User: The target is a 3'-5' exonuclease domain-containing protein from Lolium, possibly just one domain of it: MEHLARNPAPLTQVYHLMAEGMSFKVMVALRARRVEKWIKCVKRDYLENAPIKCVGLDCEFTNPREGDQRAAILQLSAVSENLVFQICRADEVPQALKEFLQDGSIRFCGAAIGKDVEKLSPYDIHITSAYDLQ

The starting nanobody is: EVQLVESGGGLVQAGGSLRLSCAASGSISRIYTSRWYRQAPGKQRELVASILSDGSTYYVDSVKGRFTISRDNAENTLYLQMNSLKPEDTAVYYCWDLIGTDGLRHYWGQGTQVTVSS

Modelled complex:
């Protein structure tokens, strides 16, 4: 990480990261409205015109000693746009996110994605098109 | 090559029951999550029920208490027991499986018609 810039606003953090000469934007979100905005922008700017719609997906998980394990953090990546959604601490899980992840025309890709698919089910999130990168 | 084949659909009167089956065949190392979806005429395909690798189940509100999803892991067969059927349940029912073969991916069945008459 060569350069970090922060654009603070109440309840929202956006980071501009540099790695090996490439620029990445990371939105760290607790609020459903920020997730909705991220989805809308990514669909408009990267997915609508793509011949193959592909989004990277990864999760961090809650401690199994603290109850049934579920996703704690949901990470989504489209080109240089990244969302880090603290889903277990969020005010709510927006319907737009559920609809986005169940859209069969979008390929959700990740390493060992099987666990990610299952540990999102407690949030009523059911990924339709899942592909393992392994 | 993995194939999913649904069966058990048909015509039934309101209040009746049907049991759907979905047999998975081919080079299957493991089935993770299994689901039933349905598509009514003029509507988008919707999730009905899901069963996870640990046996946990999830249902859409409109079928809770009436439908039961289950799976026979020895036979790689998914079931949907549908009780107290309503005309609104009329749809093509599809199975969906998340299956490990030489990599993890999802598969769809071809569908089976369920028609509930009043």
């Amino acid at each position: 990480m060569e350069h970090l810039a922060r654009n603070p606003a109440p309840l929202t953090q956006v980071y501009h990261l540099m790695a090996e000469g490439m620029s990445f934007k990371v939105m760290v979100a607790l609020r459903a409205r920020r997730v909705e905005k991220w989805i809308k922008c990514v669909k408009r700017d990267y997915l609508e015109n793509a011949p193959i719609k592909c989004v990277g997906l990864d999760c961090e998980f809650t401690n199994p000693r603290e109850g049934d394990q579920r996703a704690a953090i949901l990470q989504l990546s489209a080109v240089s746009e990244n969302l880090v959604f603290q889903i277990c601490r969020a005010d709510e899980v927006p319907q737009a996110l559920k609809e986005f992840l169940q859209d069969g025309s979008i390929r959700f890709c990740g390493a060992a994605i099987g666990k990610d698919v299952e540990k999102l089910s407690p949030y009523d999130i059911h990924i339709t098109s899942a592909y393992d990168l392994q | 090559e993995v194939q999913l084949v649904e069966s058990g659909g048909g015509l039934v009167q309101a209040g009746g029951s049907l049991r759907l089956s979905c047999a998975a065949s081919g080079s299957i190392s493991r089935i993770y999550t299994s689901r039933w979806y349905r598509q009514a005429p003029g509507k988008q395909r919707e999730l009905v029920a899901s069963i996870l690798s640990d046996g946990s189940t999830y249902y859409v509100d409109s079928v809770k208490g009436r439908f039961t999803i289950s799976r026979d892991n020895a036979e790689n067969t998914l079931y949907l027991q549908m009780n107290s059927l309503k005309p609104e349940d009329t749809a093509v029912y599809y199975c969906w499986d998340l299956i490990g073969t030489d990599g993890l991916r999802h598969y769809w069945g071809q569908g089976t018609q369920v028609t509930v008459s009043s």

Where does it sit?

Advisor: The structures and binding changes described here are all predictions, not measurements. With each chain numbered sequentially, binder T33, L52, S53 and L98 meet a target helix carrying V117, E118 and S121. Binder R35, L47, W96, L104, H106 and W108 follow the target's loop and strand from H126 to D132.

User: Binder H106, in CDR3, rests against target S129 and Y131 and hydrogen-bonds to the A130 backbone. Classify H to F at position 106: enhancing, neutral or detrimental?

Advisor: Strongly detrimental to predicted affinity. The variant has no reliable pose. Phenylalanine cannot make that hydrogen bond, and its larger ring may fit poorly against the strand, but neither cause is established.

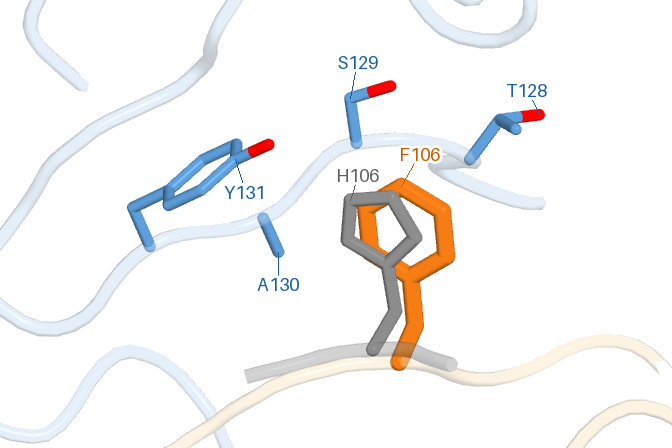
H to F at position 106, with the old side chain gray, the new one orange, and target T128, S129, A130 and Y131 blue. Here and below, any dashes link polar atoms that lie close in one sampled model; the description keeps to bonds found in a majority of the models.

User: Binder L52 touches target E118 and S121, while binder L98 touches V117. Do L to H at position 52 and L to N at position 98 together reduce the hold?

Advisor: Yes, the predicted hold is greatly reduced, and no dependable placement emerges. Polar replacements probably cover the helix less well than leucine, though neither mutation can be blamed alone.

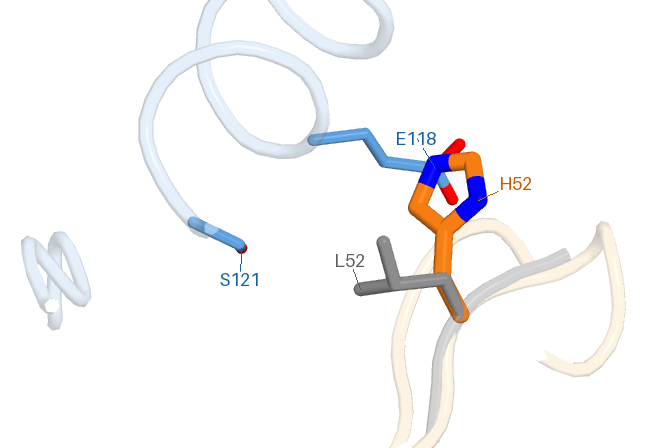
L to H at position 52, overlaid on the parent pose beside target E118 and S121.

User: Binder L104 lies against target I113 and D132 and pairs backbones with D132. Would I regret ordering L to S at position 104?

Advisor: No, it improves predicted binding, and this variant becomes the parent sequence. Serine gives up the leucine's packing but keeps the backbone pairing, and its backbone also hydrogen-bonds to the target D132 side chain. A small polar residue may let CDR3 settle more comfortably beside that acid.

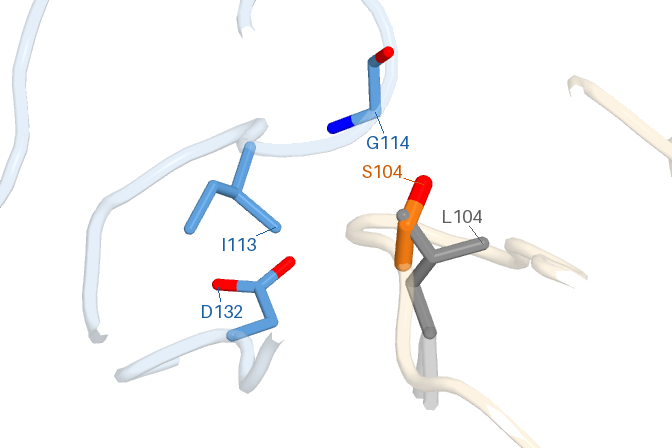
L to S at position 104, with target I113, G114 and D132.

User: In this parent, binder Y58 in CDR2 leans on target H126. Real talk, is Y to R at position 58 bad news?

Advisor: Yes, modelled binding suffers. Arginine only grazes target S121 and P122. The likely cost is losing a flat ring against the histidine, which a flexible, charged chain replaces poorly.

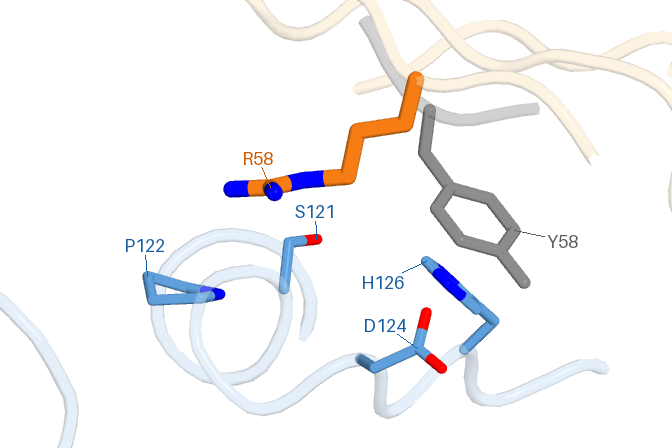
Y to R at position 58, with target S121, P122, D124 and H126.

User: Binder T33 hydrogen-bonds to target E118, and binder S104 to D132. How would you classify T to A at position 33 with S to I at position 104?

Advisor: Detrimental, with a large predicted loss. Alanine makes no lasting contact, and binder S53 loses its backbone bond to target E118, although binder R30 gains a salt bridge there. Isoleucine touches target A112, I113, G114 and D132, keeping the backbone pairing but not the bond to the D132 side chain. The added contacts apparently cannot offset the lost hydrogen bonds, but each mutation's share is unclear.

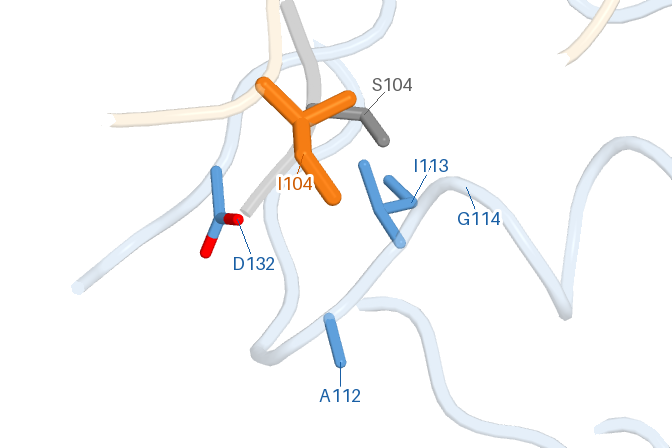
S to I at position 104, with target A112, I113, G114 and D132.

User: Binder T33 has that bond to target E118, while binder R105 only brushes A130. Do T to Y at position 33 and R to K at position 105 loosen the hold?

Advisor: Yes, the computed hold is far weaker, with no trustworthy pose. Tyrosine may be too bulky for threonine's place beside the helix, though the milder lysine mutation could contribute.

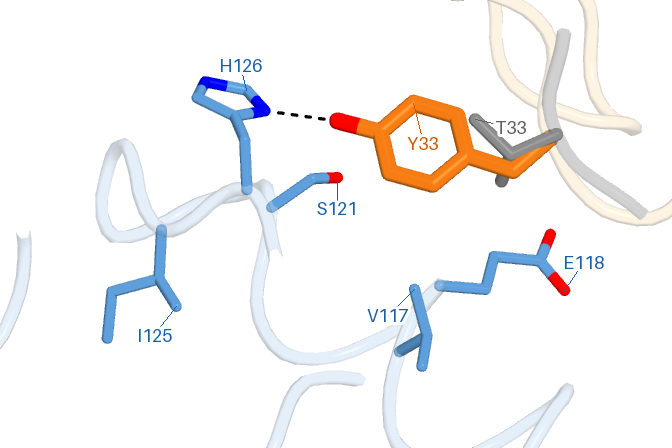
T to Y at position 33, with target V117, E118, S121, I125 and H126.

User: Back to binder Y58, which rests on target H126. Is Y to E at position 58 something I'd regret ordering?

Advisor: Probably; predicted binding gets worse. Glutamate scarcely reaches target S121 and H126, and binder L52 loses its packing against S121. Since both charges fare worse here, the missing ring is a likelier cause than the sign of the charge.

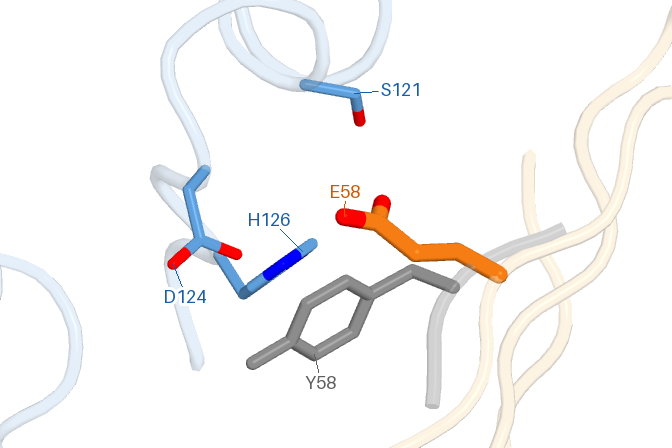
Y to E at position 58, with target S121, D124 and H126.

User: Binder Y32 contacts target G114 and E118. Binder R35 lies against target H126 and hydrogen-bonds to the I127 backbone. Are Y to R at position 32 and R to Y at position 35 bad news?

Advisor: Yes, binding is expected to suffer badly, and the binder cannot be placed with confidence. Tyrosine may be unable to reproduce arginine's long reach to the target backbone, but the effects of the two mutations cannot be separated.

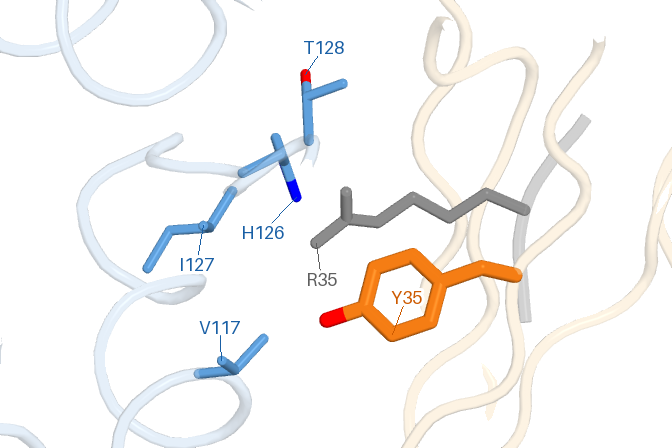
R to Y at position 35, with target V117, H126, I127 and T128.

User: Binder S53 hydrogen-bonds to target E118 through backbone and side chain, and binder Y58 touches H126. Classify S to R at position 53 with Y to F at position 58.

Advisor: Strongly detrimental in the prediction. Phenylalanine still packs against target H126. Arginine forms a salt bridge with target E118, but the serine's bonds and the bond from binder T33 disappear. This suggests that E118 prefers short, well-placed donors to an opposite charge, although the lost tyrosine hydroxyl might also matter.

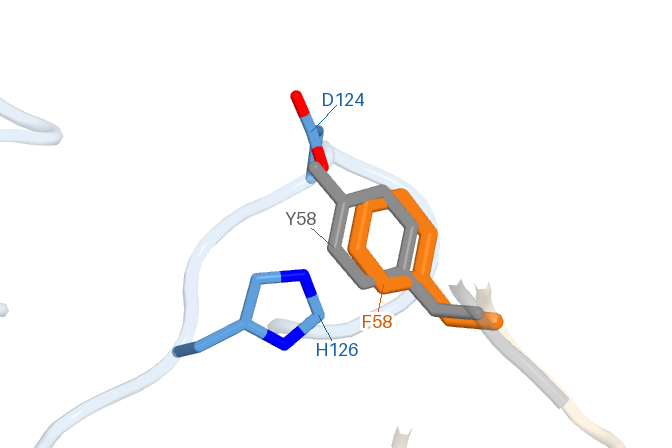
Y to F at position 58, with target D124 and H126.

User: Binder Y32 covers target G114 and E118, and binder L98 covers G114 and V117. Do Y to W at position 32 and L to D at position 98 reduce the hold?

Advisor: Yes, the modelled hold drops sharply, leaving no credible pose. Burying aspartate against valine is probably costly, and tryptophan may crowd the helix; either could be responsible.

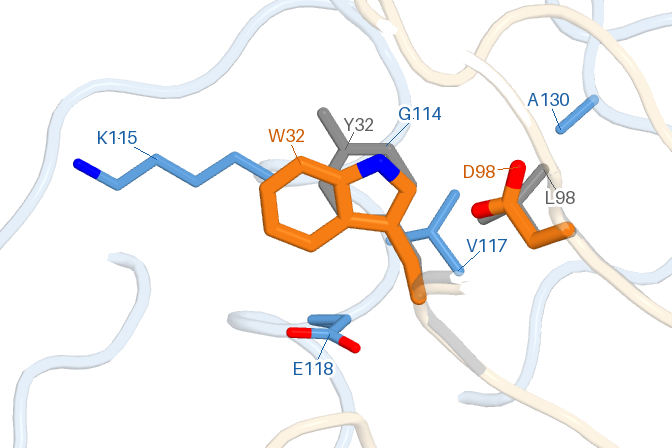
Y to W at position 32 and L to D at position 98, overlaid on the parent pose with target G114, K115, V117, E118 and A130.

User: Take binder Y32 alone, still against target G114 and E118. Would I regret Y to L at position 32?

Advisor: No, computed binding improves, so L32 joins S104 in the parent sequence. Leucine touches target G114 but not E118, and the binder T33 backbone gains a hydrogen bond to E118. The smaller side chain plausibly gives that glutamate room to approach CDR1.

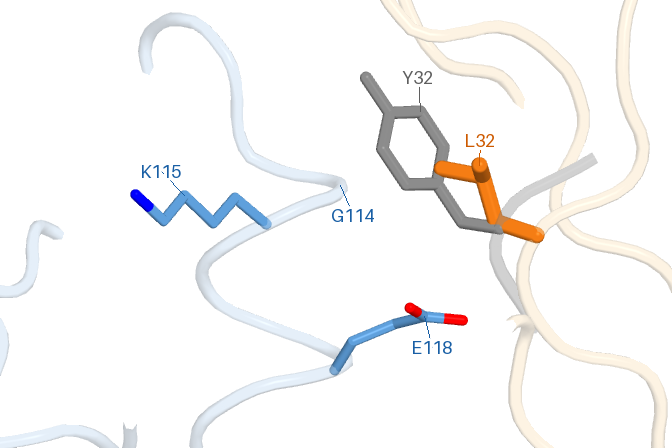
Y to L at position 32, with target G114, K115 and E118.

User: Binder G103 skims target D132 and Q134. Binder H106 lies along target S129, A130 and Y131, bonding to the A130 backbone. Real talk, are G to H at position 103 and H to L at position 106 bad news?

Advisor: No, good news: predicted binding rises, and both mutations enter the parent sequence. H103 rests on target Q134, and L106 on target S129. The binder D102 backbone now bonds to Q134, and binder S104 to the target G114 backbone. Neither mutation earns the credit alone. The bond to A130 appears dispensable here, so phenylalanine's earlier trouble may have been its shape.

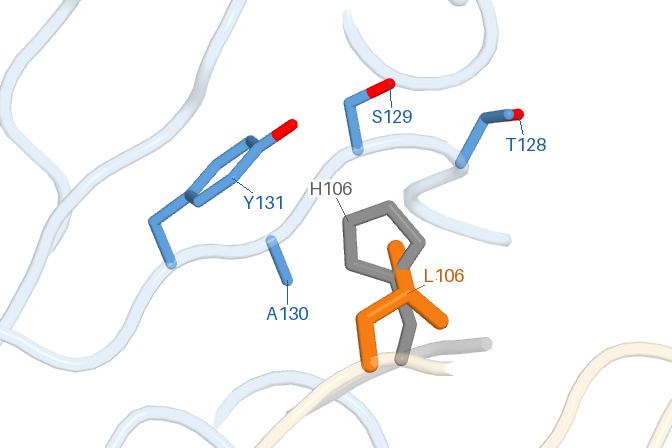
H to L at position 106, with target T128, S129, A130 and Y131.

User: Binder D102 reaches target Q134 through its backbone. Is D to E at position 102 enhancing, neutral or detrimental?

Advisor: Neutral: predicted affinity is about the same, and the parent sequence keeps aspartate. Glutamate makes the same backbone bond, which probably explains why the extra length matters little.

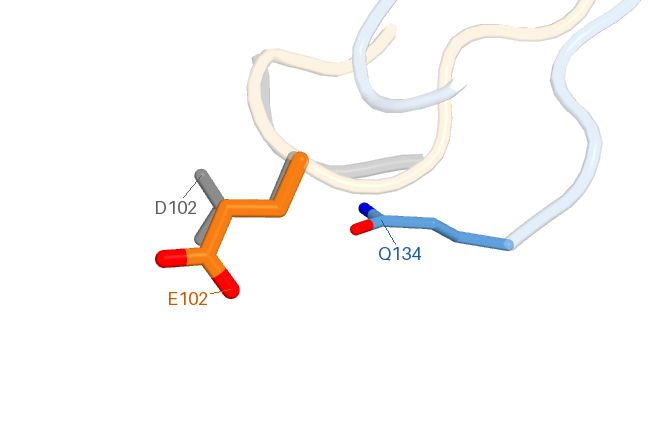
D to E at position 102, with target Q134.

User: Binder S104 now bonds to the target G114 backbone and both touches and bonds to D132. Does S to I at position 104, by itself, reduce the hold?

Advisor: Yes, the expected hold is greatly reduced, with no reliable pose. Isoleucine lacks the hydroxyl that reaches G114, and its branching next to the backbone may crowd the loop. That fits the earlier preference for serine over leucine.

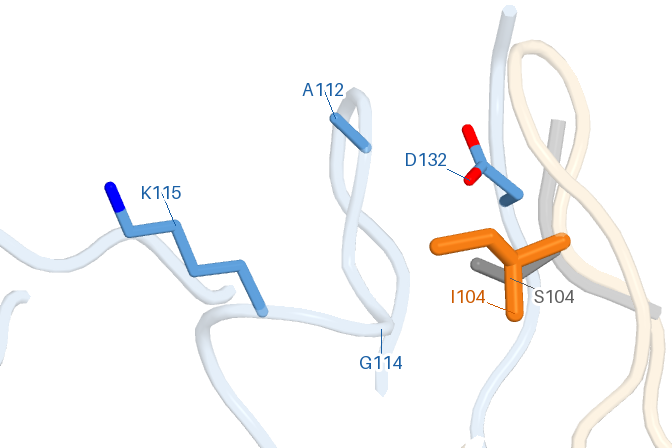
S to I at position 104, overlaid on the parent pose with target A112, G114, K115 and D132.

User: Binder L52 sits against target E118 and S121, while binder T101 just brushes A112. Would I regret ordering L to R at position 52 with T to I at position 101?

Advisor: Probably; modelled binding gets worse. The binder adopts a different pose, in which R52 forms salt bridges with target D58 and D116 and bonds to the A111 backbone. Binder I101 only grazes target A72, I73, Q86 and R89. Arginine may favor this acidic patch over the original helix face, but its effect is not isolated.

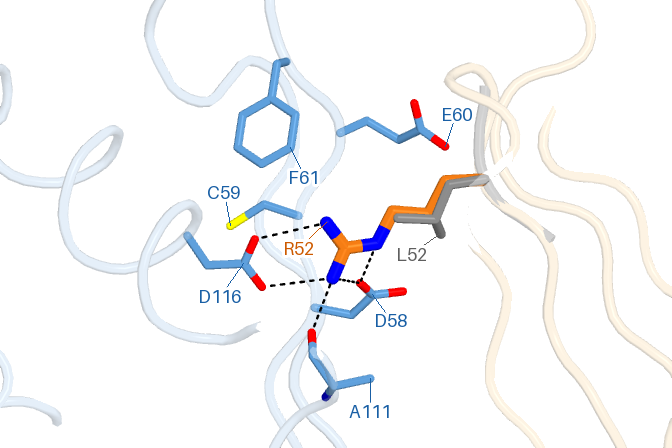
L to R at position 52, with the parent binder overlaid on the new pose near target D58, C59, E60, F61, A111 and D116.

User: Which design comes out best overall?

Advisor: The one carrying L32, H103, S104 and L106, which has a confidently modelled interface and far better predicted binding than the start: EVQLVESGGGLVQAGGSLRLSCAASGSISRILTSRWYRQAPGKQRELVASILSDGSTYYVDSVKGRFTISRDNAENTLYLQMNSLKPEDTAVYYCWDLIGTDHSRLYWGQGTQVTVSS

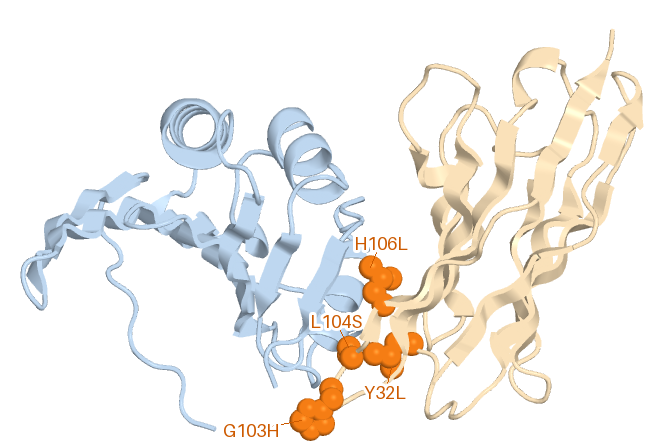
The whole final complex, with the target pale blue, the binder pale orange, and side chains that differ from the start as orange spheres.

User: What does this target want from a binder?

Advisor: The predictions favor small hydrogen-bond donors at binder positions 33 and 53, surrounding target E118. They favor leucines at binder 32, 52 and 98 to cover the helix, and an aromatic ring at 58 against target H126.

Along the target's loop and strand, binder R35 bonds to the I127 backbone, while binder Y37, W96 and W108 engage T128, though these three are never varied. In CDR3, the predictions favor serine at 104, between target G114 and D132, and histidine at 103 together with leucine at 106. Either acid serves at binder 102.

They disfavor charge at binder 58, isoleucine at 104 and phenylalanine at 106. Less certainly, because the evidence comes from paired mutations, they disfavor bulk at 33 or 53, alanine at 33, tyrosine at 35, and polar or charged replacements at 52 and 98. A new salt bridge or extra packing is a poor predicted trade when it comes with the loss of hydrogen bonds around target E118.